Side-chain changes in a minibinder against a PTS EIIB type-3 domain-containing protein

The target was a PTS EIIB type-3 domain-containing protein from Bacilli.

Target sequence: MKVLLACGGGMSSSILAENLVAEAKKNGDEDFYMEATGTEAVGLKMQQEDWDALLLAPQVSFRKAHLQKEADAKGIPLIPIEGVLYTPMGIPDLYRLVKESVGK

Starting minibinder sequence: SVMRRIHNIVKSNLSRMKKFAKKAKKEGELQLAEVVENLIDFAEFAEEGEKPTEKDFKNMGKFIRIMGFTLEEIEEKLKKALQ

Nothing was measured at the bench: all structures and all effects on binding were a model's predictions.

The first step changed binder Phe63 to His, in helix 4, and the variant scored below the starting design. Histidine lay against target Gln59 as phenylalanine had, but its binder neighbors lost packing: Asn59 on target Ser61, Met60 on target Phe62 and Ile66 on target Gly83. A new salt bridge from binder Glu48 to target Arg63 apparently did not make up for this. The starting design remained the parent sequence, the best design so far and the basis for the next change.

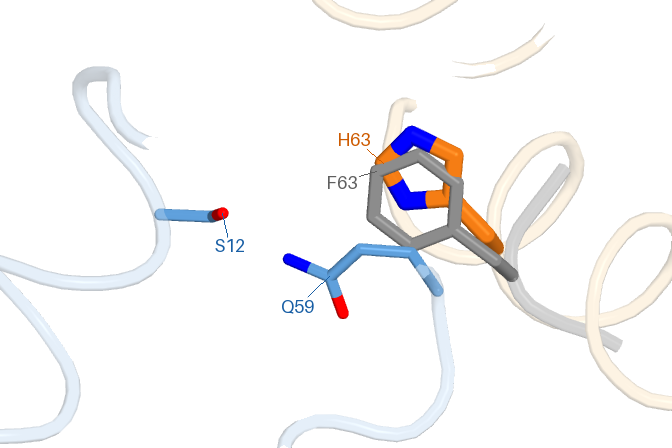
Binder Phe63 to His near target Ser12 and Gln59, with the old side chain gray, the new one orange and target residues blue. Only one of the repeated predictions is pictured each time, with dashes for its possible hydrogen bonds; the text goes by what most predictions agree on, which may be fewer bonds.

Changing binder Phe63 to Ser gave a poorer predicted binder. Serine still touched target Gln59, while binder Gln31 gained packing on target Met11 and binder Glu48 paired with target Arg63. These added contacts did not explain the decline, though serine's small side chain probably covered less of the target than the ring had.

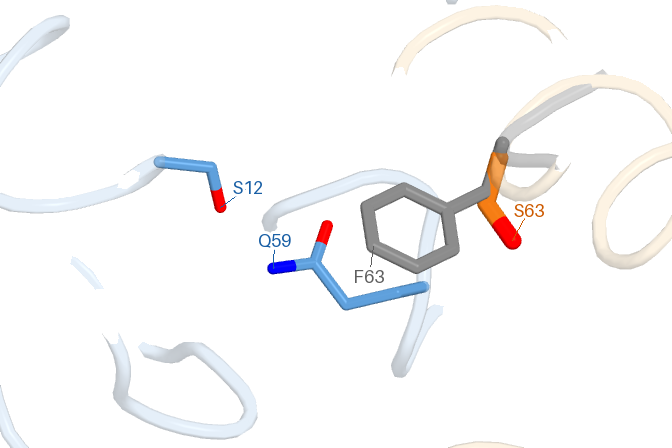
Binder Phe63 to Ser, with target Ser12 and Gln59.

With binder Phe63 to Asn, the design scored about level with the parent sequence. Asparagine traded the contact with target Gln59 for packing on target Pro58 and a hydrogen bond to its backbone. Binder Phe45 and Glu48 picked up contacts with target Arg63, while binder Asn59 lost its hydrogen bond and packing with target Ser61. The gains and losses may have cancelled, and Phe63 stayed.

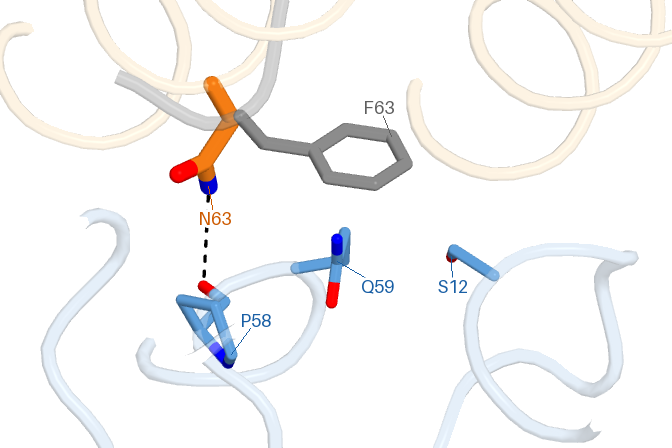
Binder Phe63 to Asn, with target Ser12, Pro58 and Gln59.

Binder Asp56 to Lys, also in helix 4, was strongly disfavored by the calculation. Aspartate had rested against target Phe62, but with lysine the model could not place the binder reliably, so there were no new contacts to interpret. One possible cause was the arrival of a long, positive side chain near a target segment that already carried Arg63 and Lys64.

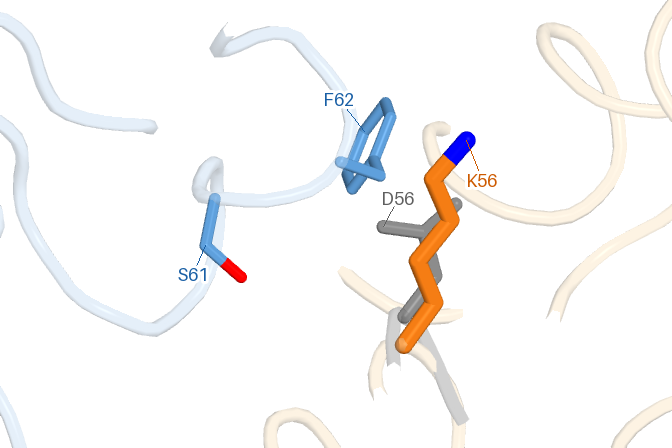
Binder Asp56 to Lys, with target Ser61 and Phe62.

In helix 3, binder Phe42 to Met was predicted to stabilize the complex. Both side chains packed against target Phe62, and the differences appeared in helix 4. Binder Asp56 gained hydrogen bonds to target Ser61 and the backbone of target Phe62, and binder Asn59 settled against target Pro58, although binder Met60 lost touch with target Phe62. A flexible nonpolar chain in place of a rigid ring may have let this target loop sit more snugly. The Met42 variant became the parent sequence.

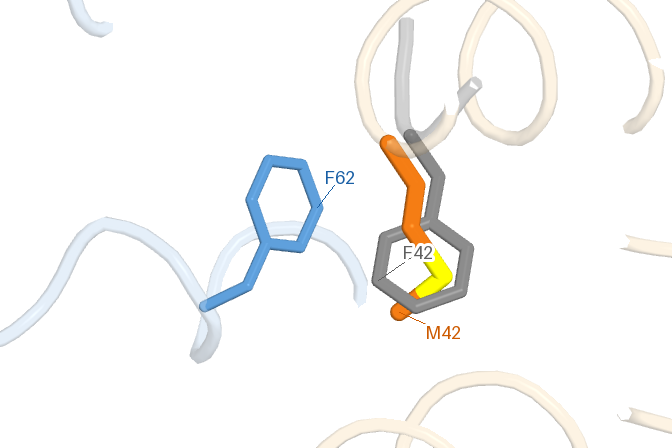
Binder Phe42 to Met, with target Phe62.

The next step, binder Ile66 to Phe in helix 4, made the design less likely to bind, by the model. Isoleucine had touched target Gly83 and Thr87, whereas the ring met target Tyr86 and Thr87. Packing was also lost between binder Asn59 and target Ser61, and between binder Phe63 and target Tyr86, which suggested that the extra bulk had disturbed its neighbors.

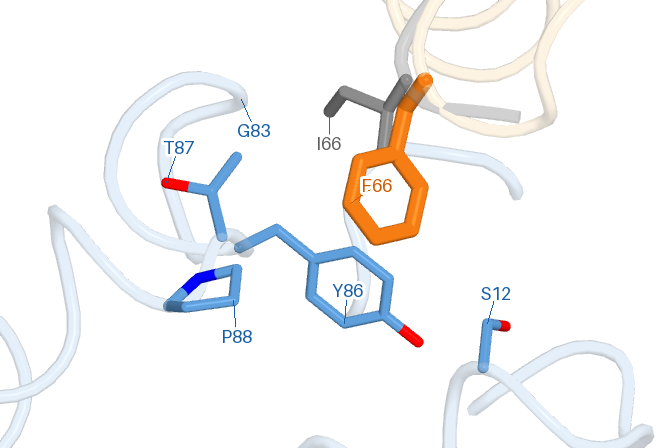
Binder Ile66 to Phe, with target residues including Gly83, Tyr86 and Thr87.

Binder Ile40 to Val left the prediction essentially unchanged. Neither residue at this helix 3 position made a lasting contact with the target, so shortening the side chain by one carbon presumably took nothing from the interface. The change was not carried forward.

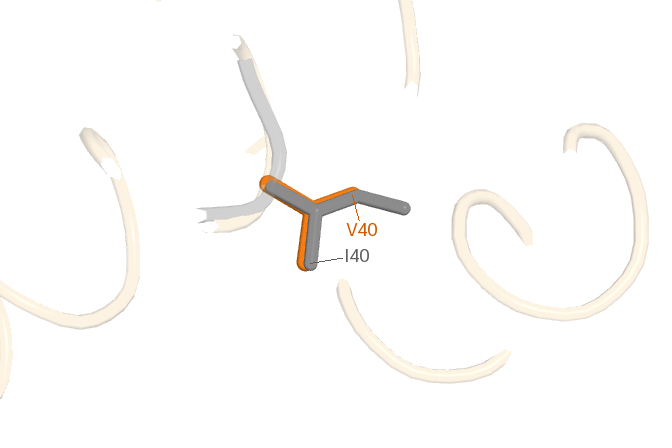
Binder Ile40 to Val, with no target residue near enough to draw.

The variant with binder Asp56 to Pro scored below the parent sequence. Proline kept the packing against target Phe62 but lost the hydrogen bonds to that residue's backbone and to target Ser61, and binder Ile66 came away from target Gly83. Proline has no side-chain acceptor and restricts the backbone, and either property could have contributed.

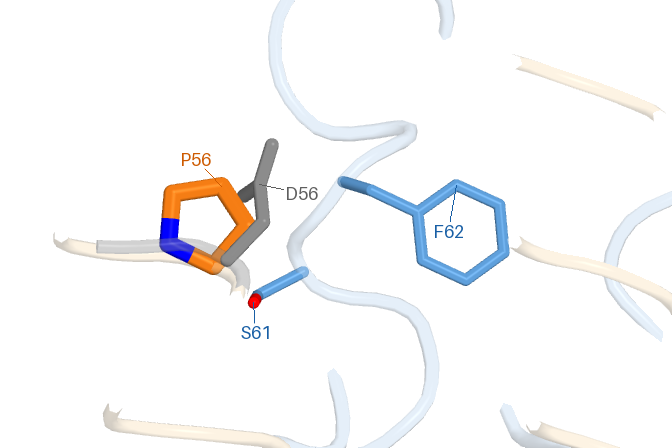
Binder Asp56 to Pro, with target Ser61 and Phe62.

Binder Phe63 to Ser, now made alongside Met42, was disfavored by the calculation. In this parent sequence the phenyl ring reached both Gln59 and Tyr86 of the target, while serine reached only Gln59. The short side chain seemed unable to span the two target loops.

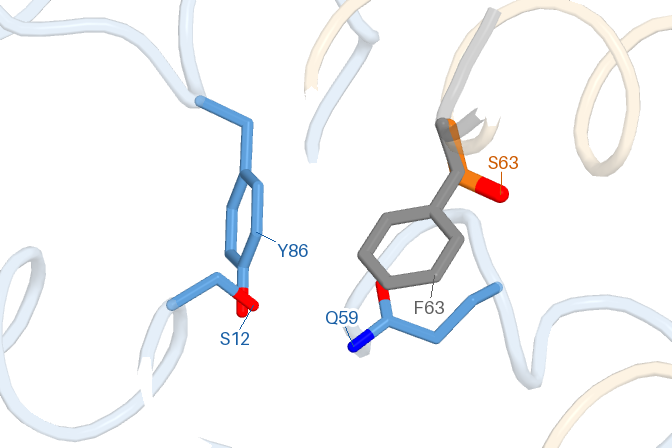
Binder Phe63 to Ser, with target Ser12, Gln59 and Tyr86.

Changing binder Asp41 to Glu, in helix 3, produced neither a better nor a poorer predicted binder. Aspartate had packed against target Phe62 and formed a salt bridge with target Arg63; the longer glutamate kept the charge but only grazed them. That these contacts could fade without a clear cost suggested that they had been worth little overall. Asp41 stayed in the parent sequence.

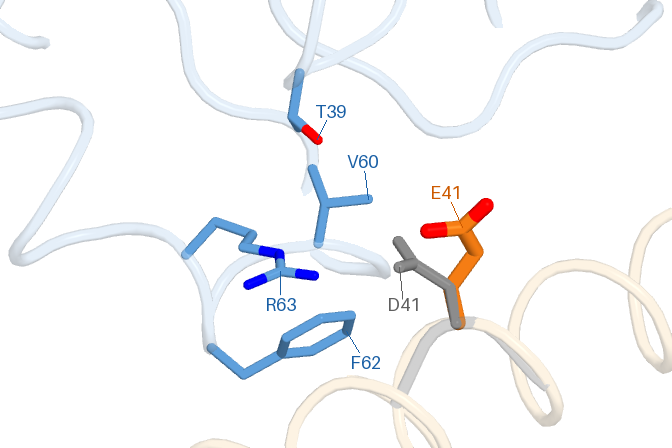
Binder Asp41 to Glu, with target Thr39, Val60, Phe62 and Arg63.

Binder Lys62 to Asp, in helix 4, made the design more likely to bind, by the model. Old and new side chains alike made only glancing contact with target Gly83, so the contacts did not account for the gain. Reversing the charge might have altered longer-range electrostatics or interactions within the binder. Asp62 joined Met42 in the parent sequence.

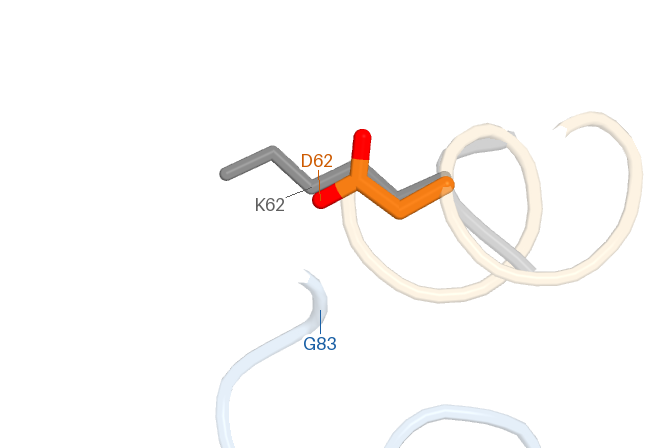
Binder Lys62 to Asp, with target Gly83.

Binder Asp41 to Glu was then repeated on the updated parent sequence and scored about the same as it. Aspartate's packing on target Phe62 and salt bridge with target Arg63 again gave way to marginal contacts. This time binder Glu48 formed a salt bridge with that arginine, perhaps standing in for the lost one. The change was set aside.

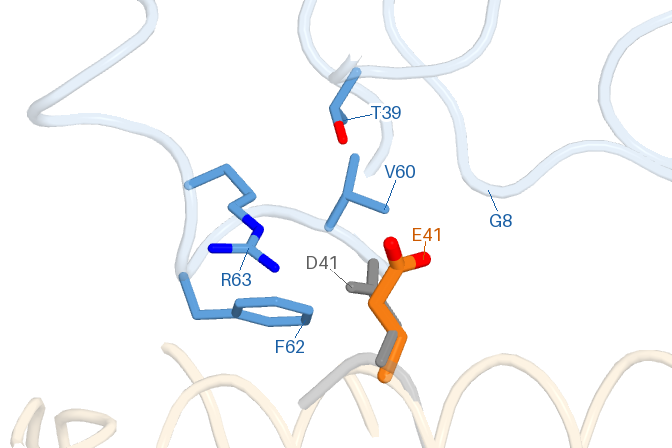
Binder Asp41 to Glu, with target Gly8, Thr39, Val60, Phe62 and Arg63.

Binder Met42 to Tyr gave a much poorer predicted binder. Tyrosine still lay against target Phe62, and the only contact lost was between binder Phe45 and target Arg63, which hardly explained so large a drop. Since phenylalanine had also scored below methionine here, the site may have accommodated rigid rings badly, and tyrosine added a hydroxyl that would be costly to bury.

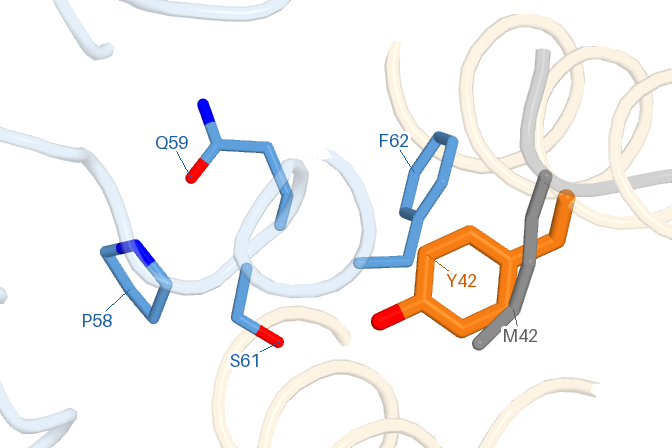
Binder Met42 to Tyr, with target Pro58, Gln59, Ser61 and Phe62.

One turn along helix 3, binder Phe45 to Tyr was neither favored nor disfavored by the calculation. Either ring packed against target Phe62 and Arg63. The shared aromatic surface appeared to do the work, with the hydroxyl tolerated but gaining no hydrogen bond to the target. Phe45 was retained.

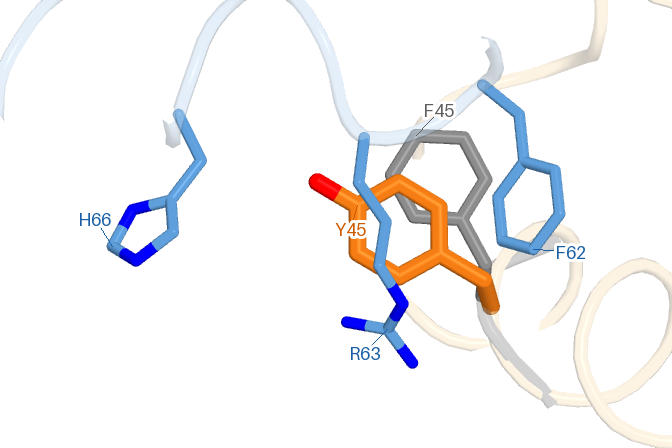
Binder Phe45 to Tyr, with target Phe62, Arg63 and His66.

With binder Asp41 to Leu, the design scored above the parent sequence. Leucine kept the packing on target Phe62 and gave up the salt bridge to target Arg63, which paired instead with Glu50 in a binder loop. A nonpolar side chain probably suited the target's phenyl ring better than either acid had, while the arginine still had a partner. Leu41 was carried forward.

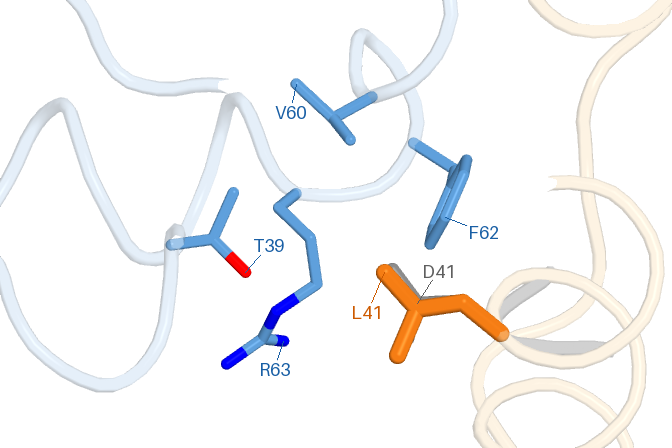
Binder Asp41 to Leu, with target Thr39, Val60, Phe62 and Arg63.

After binder Ser12 to Asn, in helix 1, the design was about as likely to bind as before, by the model. Neither small polar side chain engaged the target consistently, which fitted the lack of effect. The parent sequence kept its serine.

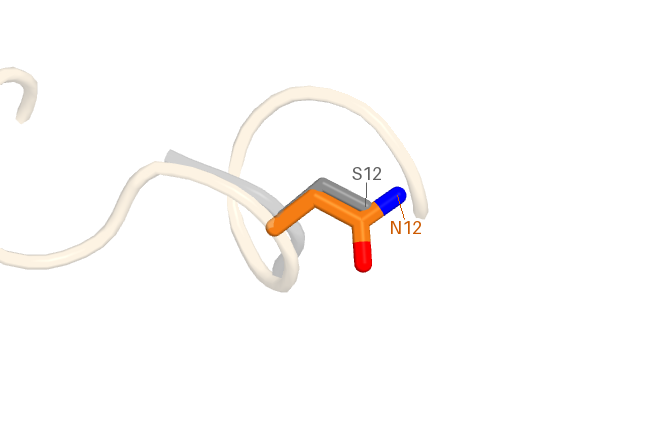
Binder Ser12 to Asn, with no target residue near enough to draw.

Binder Phe63 to Lys was predicted to destabilize the complex severely. Phenylalanine had lain against target Gln59 and Tyr86, whereas the lysine variant yielded no trustworthy arrangement of the two proteins. A charge may have been hard to accommodate where the ring had sat, since the uncharged replacements tried earlier had cost less or nothing.

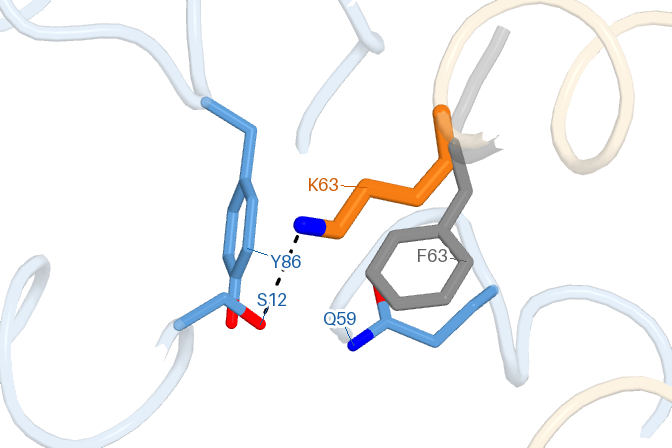
Binder Phe63 to Lys, with target Ser12, Gln59 and Tyr86.

The step from binder Met42 to Arg scored far below the parent sequence. Arginine still touched target Phe62, but binder Asp56 lost its hydrogen bonds to target Ser61 and the Phe62 backbone, and binder Asn59 left target Pro58. These were the very contacts that had arrived with methionine. Flexibility alone thus seemed insufficient, and the bulky charged tip probably unsettled the fit against the loop.

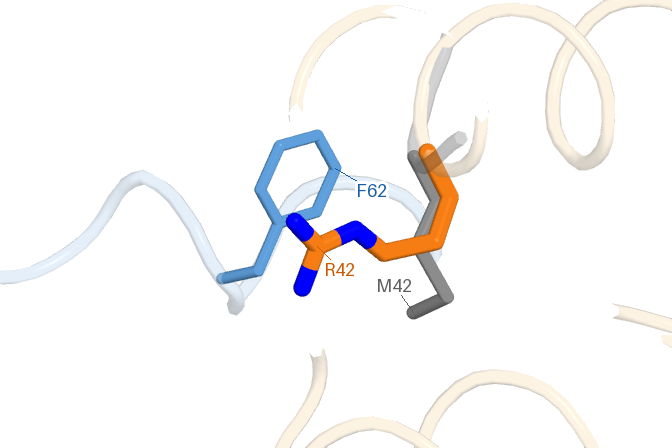
Binder Met42 to Arg, with target Phe62.

Changing binder Ile66 to Tyr made for a poorer predicted binder. Isoleucine had contacted target Gly83, Tyr86 and Thr87 in this parent sequence, and tyrosine kept Tyr86 and Thr87 but lost Gly83. Phenylalanine had lost the same contact, suggesting that a compact branched side chain fitted against the glycine better than a flat ring.

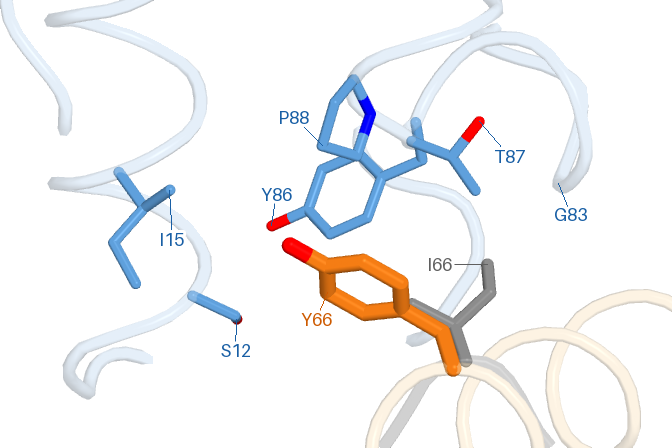
Binder Ile66 to Tyr, with target residues including Gly83, Tyr86 and Thr87.

The best design overall carried binder Phe42 to Met, Lys62 to Asp and Asp41 to Leu. It was a far better predicted binder than the starting design, and its interface was modelled with confidence.

Final minibinder sequence: SVMRRIHNIVKSNLSRMKKFAKKAKKEGELQLAEVVENLILMAEFAEEGEKPTEKDFKNMGDFIRIMGFTLEEIEEKLKKALQ

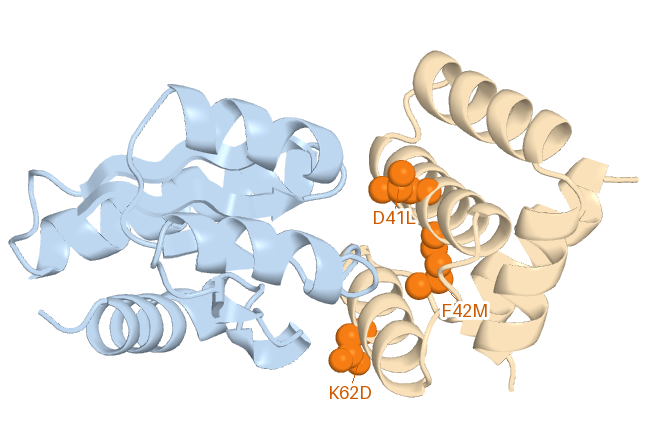
The whole final complex, with the target pale blue, the binder pale orange and side chains that differ from the start as orange spheres.

Taken together, the predictions favored a binder that used helices 3 and 4 to hold the target loop from Pro58 to Arg63. Target Phe62 was best met by nonpolar binder side chains: leucine at 41, methionine at 42 and an aromatic ring, phenylalanine or tyrosine, at 45. Aspartate was preferred at binder 56, where it hydrogen bonded to the same loop. Phenylalanine at binder 63 spanned target Gln59 and Tyr86, and only asparagine matched it, in the starting design. Isoleucine at binder 66 covered target Gly83, Tyr86 and Thr87, and aspartate was favored over lysine at binder 62 for reasons the contacts left open.

Other contacts in the final model were never tested by a change. Binder Glu34 packed on target Gly10 and hydrogen bonded to target Met11 and Ser12, binder Asn38 and Met60 lay against target Gln59, binder Asn59 engaged target Pro58 and Ser61, and binder Glu50 paired with target Arg63. On the binder, the predictions weighed most heavily against a positive charge at 42, 56 or 63 and against tyrosine at 42. They also disfavored phenylalanine at 42, proline at 56, histidine or serine at 63, and aromatic rings at 66.